Side-chain substitutions in a minibinder against a Stenotrophomonas CdiI immunity protein

The binder covered a largely helical surface of its target, a CdiI immunity protein domain-containing protein from Stenotrophomonas. This surface combined nonpolar side chains with acidic residues and accessible backbone groups. All structures and changes in binding came from computation, and none was measured.

Target sequence: MDPGVSMDEDVNDYFDMIVGSLSLSFGYCLSQSEDLVREYYRKFTDPIFCSSIGMRVQDHDFFFHEGVLGMALRVQYYLVLKGSPRRDAFIDWRKEFMADGG

Starting binder sequence: MKLSKEQQKEIRELFLKAERESFLGKKSKEEIEKIYKLAKEFVKDGRIEEGYKILKKALEKFLQ

Predicted complex (target, then binder):
């Protein structure tokens, strides 16, 4: 049974924080930020999609460990910038992006 | 409705510093989460400029 009491609320709150980060950090309107985060969640929790691009499936523990800004950067990199899914490509981009200040 | 490119850069830099402070154990992760939740509520209400001002002050105070 999926009561959706504490875990669903924690996931929804975290989702909302990422949406806010996208809108304020990158200038997307609310609906675009919501669509991007929803699309990221749908794709990167799907083992068929992740396998097709050579990535491990992501889950809630991954999202919480990555952090709100970290997730916003992944959303920007993979969905908006259409960045390479190679293992080190995101890490290299993030390092340069954050060093340049954006 | 939209923040300027300068405001966006400023907000990203403030959040980066805040998350680093939390990662190093100097600041509470719960406090950063409260700031993120506040930011989302302003975005949801369409009050982007008001949210920017309040969020910036909260992050700067958090980083003191």
């Amino acid at each position: 049974m999926d009561p959706g009491v504490s875990m669903d609320e924690d996931v929804n709150d975290y989702f909302d924080m990422i949406v806010g980060s996208l809108s304020l950090s990158f200038g997307y309107c609310l609906s675009q930020s919501e669509d991007l985060v929803r699309e990221y969640y749908r794709k990167f929790t799907d083992p068929i999609f992740c396998s097709s691009i050579g990535m491990r499936v992501q889950d809630h523990d991954f999202f919480f460990h990555e952090g709100v800004l970290g997730m916003a950067l992944r959303v920007q990199y993979y969905l908006v910038l259409k960045g390479s899914p190679r293992r080190d490509a995101f890490i290299d981009w993030r390092k340069e992006f954050m060093a340049d200040g954006g | 409705m939209k923040l300027s490119k300068e405001q966006q850069k400023e907000i990203r830099e403030l959040f980066l510093k805040a998350e680093r402070e939390s990662f190093l154990g100097k600041k509470s992760k719960e406090e950063i989460e409260k700031i993120y939740k506040l930011a989302k509520e302003f975005v949801k209400d369409g009050r982007i400029e008001e949210g920017y001002k309040i969020l910036k002050k909260a992050l700067e105070k958090f980083l003191q």

The binder had 64 residues in three helices and met the target mainly through the first two. Each variant was made from, and compared with, the best design so far, called the reference.

Y36R, in binder helix 2, weakened predicted binding. The original tyrosine had rested against target Met17 and Val68, whereas the arginine variant could not be placed on the target with confidence. An aromatic ring probably suited these nonpolar neighbours better than a charged group.

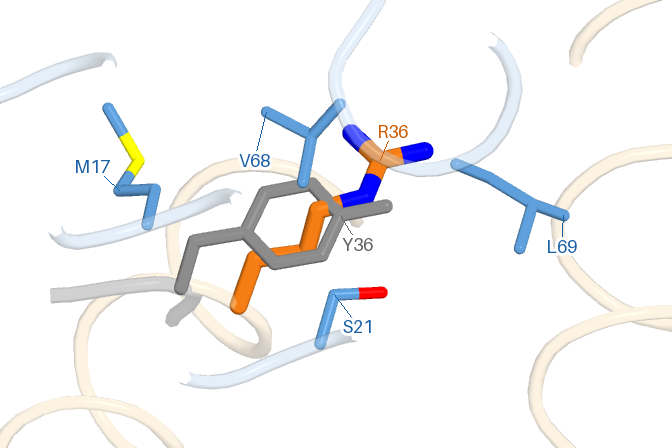
Y36R beside target Met17, Ser21, Val68 and Leu69, with the old side chain gray, the new one orange and target residues blue. Only one of the repeated predictions is pictured each time, with dashes for its possible hydrogen bonds; the discussion ignores those that don't recur across predictions.

Predicted binding was also weaker with R12S, in helix 1. Binder Arg12 had hydrogen-bonded to the backbone of target Ser25 and lain against Ser25, Phe26 and Phe97. No reliable complex emerged with serine, which was presumably too short to span these partners.

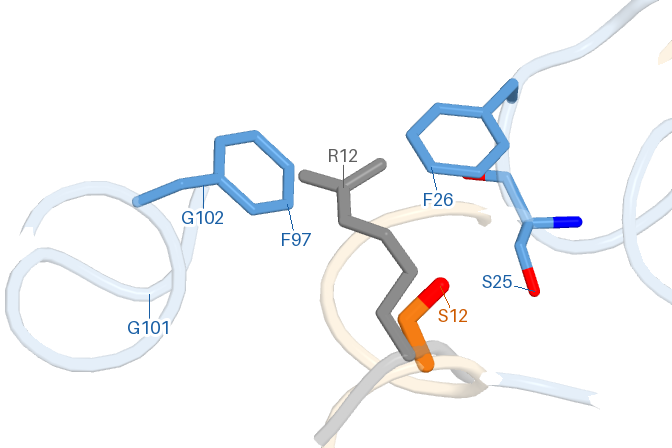
R12S laid onto the earlier design's pose, near target Ser25, Phe26 and Phe97.

Y36K gave weaker predicted binding and left the binder's placement uncertain. Like arginine, lysine put a flexible, positively charged chain where a ring had covered target Met17 and Val68. The two results suggested that this patch preferred a broad, uncharged partner.

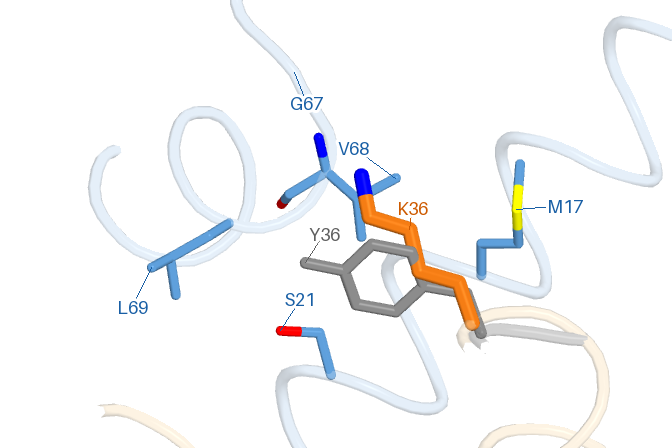
Y36K laid onto the earlier design's pose, near target Met17, Val68 and Leu69.

With R12I, predicted binding was weaker, and no dependable arrangement was found. Isoleucine offered a nonpolar surface for target Phe26 and Phe97, but like serine it lacked arginine's length. Reaching the backbone of target Ser25 with a hydrogen bond donor may therefore have mattered.

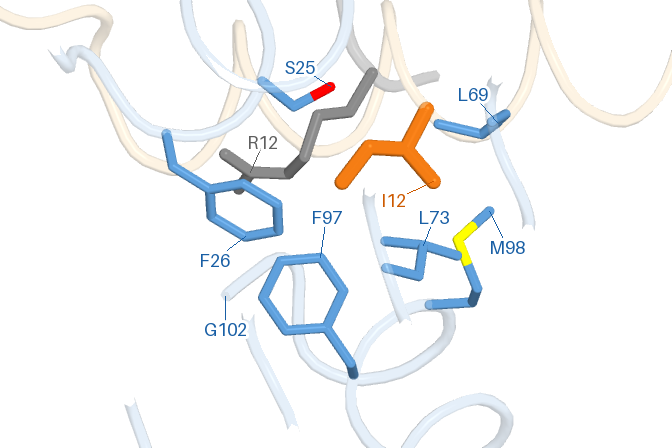
R12I with target Ser25, Phe26, Leu69 and Phe97.

A39W, in helix 2, weakened predicted binding. Binder Ala39 had only grazed target Leu24, and the tryptophan variant had no well-defined position on the target. The large, rigid indole ring was probably more than this space could accept.

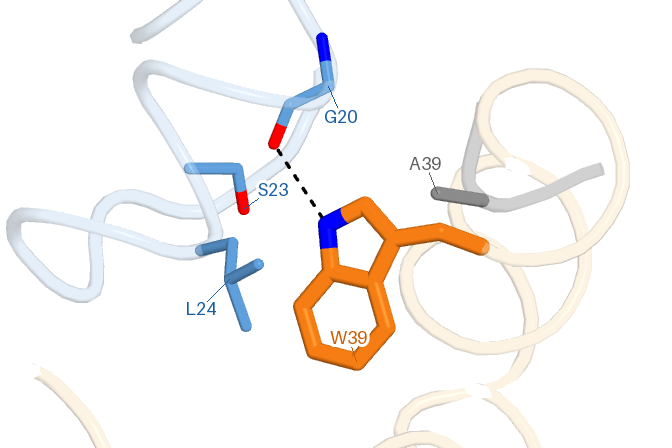
A39W beside target Gly20, Ser23 and Leu24.

K44R left predicted binding essentially unchanged. The arginine, in helix 2, kept lysine's contact with target Leu30 and added a salt bridge to target Asp16. That pairing brought no evident benefit, perhaps because water competed for both charges, and the substitution was not kept.

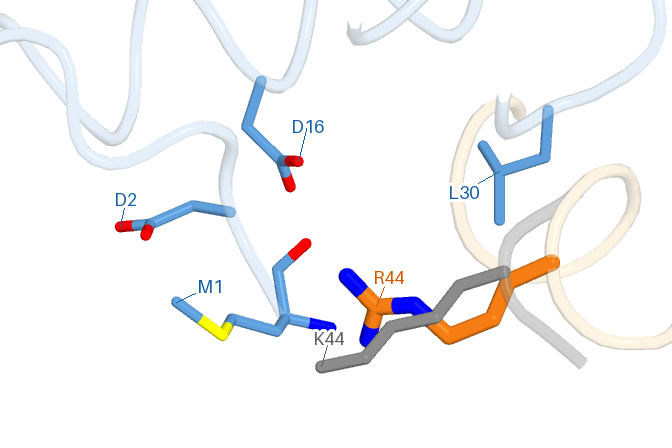
K44R with target Asp16 and Leu30.

Predicted binding weakened with E19T, in helix 1. Binder Glu19 had hydrogen-bonded to the backbone of target Val68 and Leu69 and leaned on Leu69. The threonine variant could not be positioned reliably. Its shorter side chain likely could not stand in for a carboxylate, which readily accepts hydrogen bonds from backbone amides.

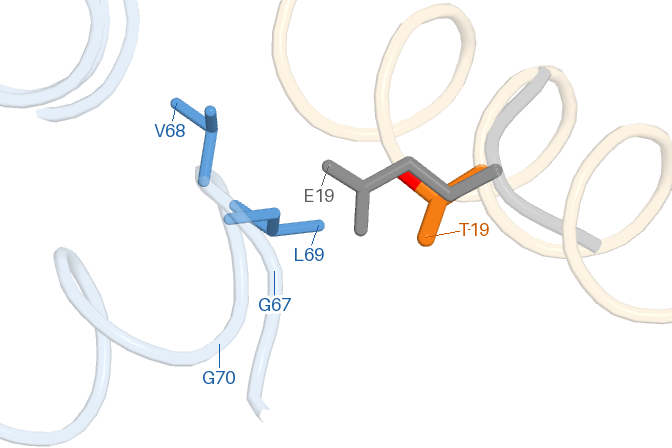
E19T laid onto the earlier design's pose, near target Gly67, Val68 and Leu69.

Q8L and K40H together made no appreciable difference to predicted binding. In helix 1, binder Leu8 kept glutamine's contacts with target Ser25 and Gly27 but exchanged Phe26 for Leu24. In helix 2, binder His40 stayed against target Asp16 and Gly20 and reached Val19, while losing lysine's salt bridge to Asp16. The effects may have been small or may have cancelled, and the starting design remained the reference.

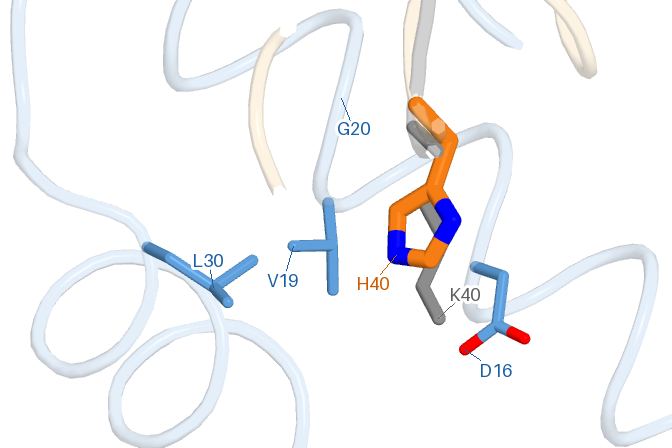
K40H with target Asp16, Val19 and Gly20.

E33L, in helix 2, made predicted binding much stronger. Glutamate had touched target Met17, whereas leucine settled against the rings of target Tyr14 and Phe64. Binder Lys29 also came to lie on target Phe64 and hydrogen-bond to its backbone, and binder Tyr36 gained a hydrogen bond to the backbone of target Leu69. Farther along the helix, binder Lys40 lost its salt bridge to target Asp16, and binder Val43 its contact with target Leu30. Replacing a charge with a nonpolar chain long enough to reach the aromatic patch probably seated this end of the helix better. This variant became the reference.

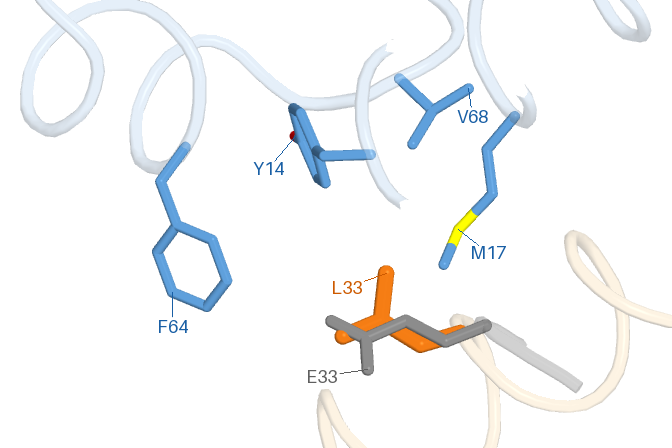
E33L among target Tyr14, Met17, Phe64 and Val68.

The pair K17E and K37R strengthened predicted binding. Binder position 17, in helix 1, had no persistent contact with the target before or after. In helix 2, binder Arg37 preserved lysine's salt bridge to target Asp13 and its contact with Met17, and also lay against Asp13. The broader guanidinium group may have fitted better there, but neither substitution was tested alone. Both were carried forward.

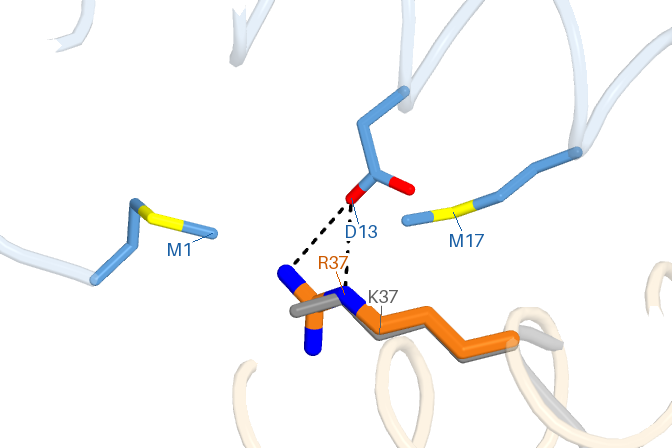
K37R with target Asp13 and Met17.

Combining K9I with K29E made predicted binding much weaker. In helix 1, binder Ile9 touched target Gly101 as lysine had. In helix 2, binder Glu29 lost lysine's hydrogen bond to the backbone of target Phe64 and found no lasting contact. A carboxylate cannot donate a hydrogen bond to a backbone carbonyl, which offered one explanation, although the decline could not be assigned to either substitution.

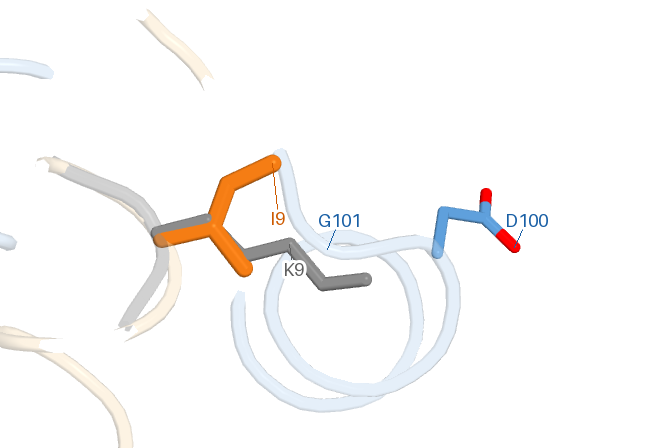
K9I beside target Asp100 and Gly101.

Predicted binding was far weaker with L55R, in helix 3. Binder Leu55 had made only glancing contact with target Leu24, yet the arginine variant yielded no trustworthy complex. The leucine may have helped hold the binder's helices together, or a charge may have been poorly tolerated beside target Leu24.

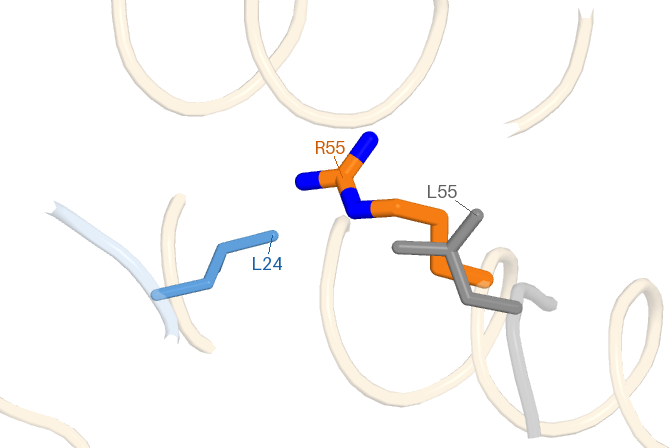
L55R near target Leu24.

V43T, in helix 2, led to weaker predicted binding. Valine had covered target Gly20, Ser23 and Leu24, while threonine retained only Gly20. Binder Glu19 also lost its hydrogen bond to the backbone of target Leu69. Since valine and threonine have similar shapes, the likely cost was exchanging a methyl group for a hydroxyl next to target Leu24.

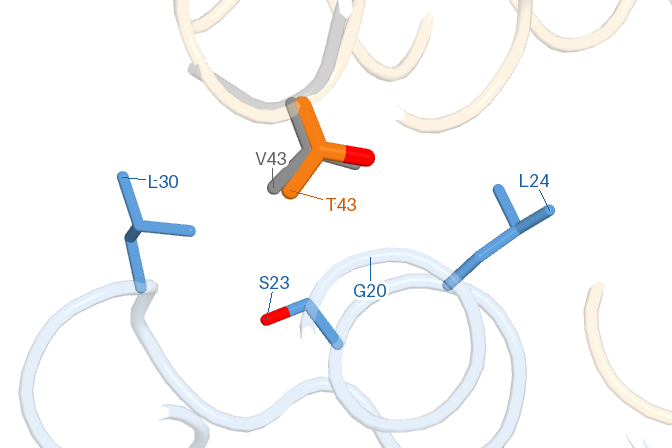
V43T with target Gly20, Ser23 and Leu24.

A39I weakened predicted binding sharply. Isoleucine made fuller contact with target Leu24 than alanine had, and binder Leu3 also met that residue, but binder Tyr36 lost its hydrogen bond to the backbone of target Leu69. Branching close to the main chain may have shifted helix 2 enough to outweigh the added nonpolar contact.

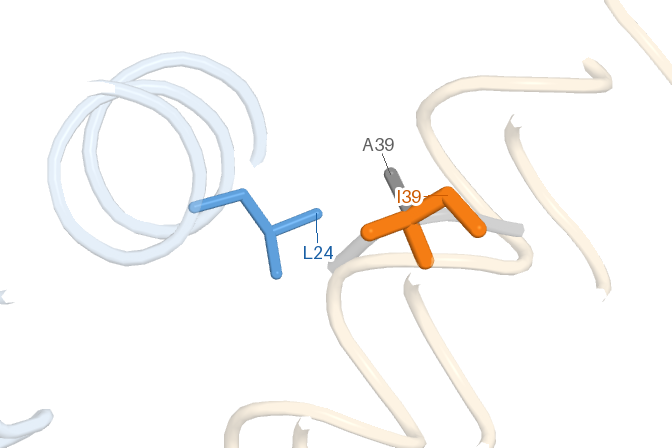
A39I beside target Leu24.

With L33V, predicted binding became much weaker. In the reference, binder Leu33 lay against target Tyr14 and Met17, but valine reached only Met17. Binder Lys29 lost its hydrogen bond to the backbone of target Phe64, and binder Lys2 its contact with target Gly27. Nonpolar character alone thus seemed insufficient at this position without leucine's extra length.

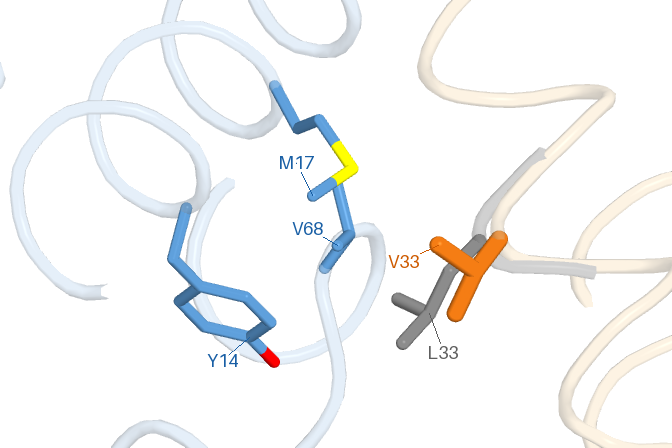
L33V with target Tyr14, Met17 and Val68.

K9L produced far weaker predicted binding. Leucine kept lysine's contact with target Gly101, and binder Ile11 gained one with target Leu24, so the contacts did not explain the result. The positive charge may have complemented target Asp100 or the nearby chain terminus. The outcome also raised the possibility that K9I had contributed to the earlier decline alongside K29E.

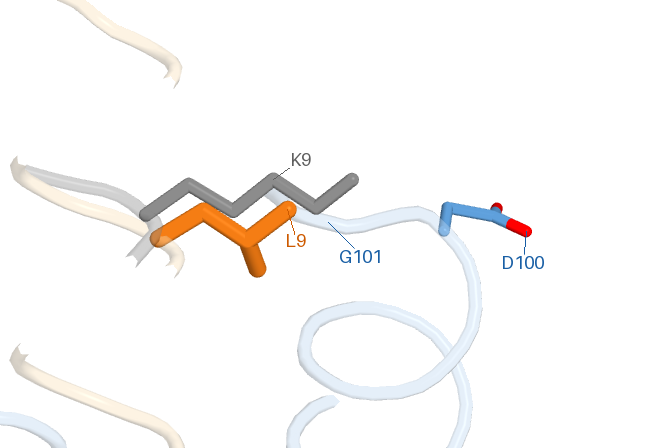
K9L beside target Asp100 and Gly101.

A39Q gave stronger predicted binding. Where alanine had scarcely reached target Leu24, glutamine lay against both Gly20 and Leu24. Binder Leu3 and Ile11 also gained contacts with target Leu24, and binder Arg12 with target Phe26. Being slimmer than tryptophan and, unlike isoleucine, unbranched near the main chain, glutamine could plausibly fill the gap without displacing its neighbours. The substitution was kept.

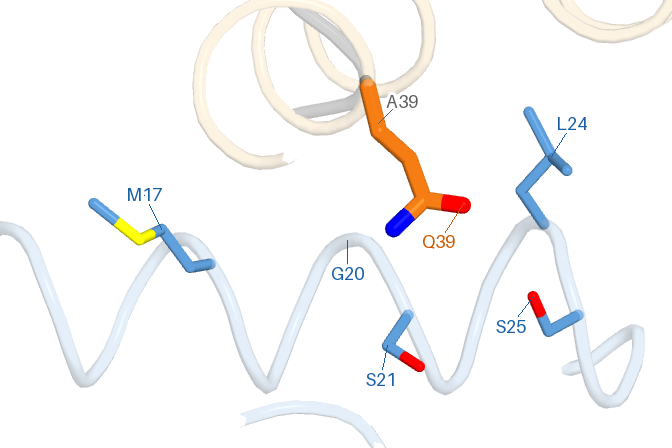
A39Q with target Gly20, Ser21 and Leu24.

The best design overall carried K17E, E33L, K37R and A39Q. Its predicted binding was much stronger than that of the starting design, and its interface was modelled with confidence.

Final binder sequence: MKLSKEQQKEIRELFLEAERESFLGKKSKEEILKIYRLQKEFVKDGRIEEGYKILKKALEKFLQ

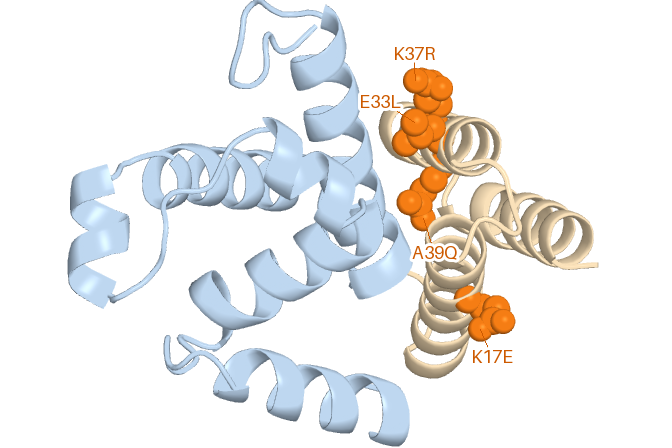
The final complex, with the target pale blue, the binder pale orange and side chains that differ from the start shown as orange spheres.

Taken together, the predictions favored a binder whose helix 2 presented well-fitted, uncharged side chains to the target's nonpolar patches. These were leucine at position 33 for target Tyr14, Met17 and Phe64, tyrosine at 36 for target Met17, Val68 and the Leu69 backbone, and glutamine at 39 and valine at 43 for target Gly20 and Leu24. Around them, long charged side chains reached the target's backbone: binder Arg12 to target Ser25 and Gly101, binder Glu19 to target Val68, and binder Lys29 to target Phe64. Binder Arg37, Lys40 and Lys44 paired with target Asp13 or Asp16, although an added salt bridge did not by itself improve predicted binding.

The predictions also favored keeping binder Lys9 and Leu55, despite their limited contact with the target. They disfavored a positive charge at binder position 36 or 55, shorter side chains at 12, 19 or 33, a hydroxyl at 43, and a bulky ring or a branch near the main chain at 39.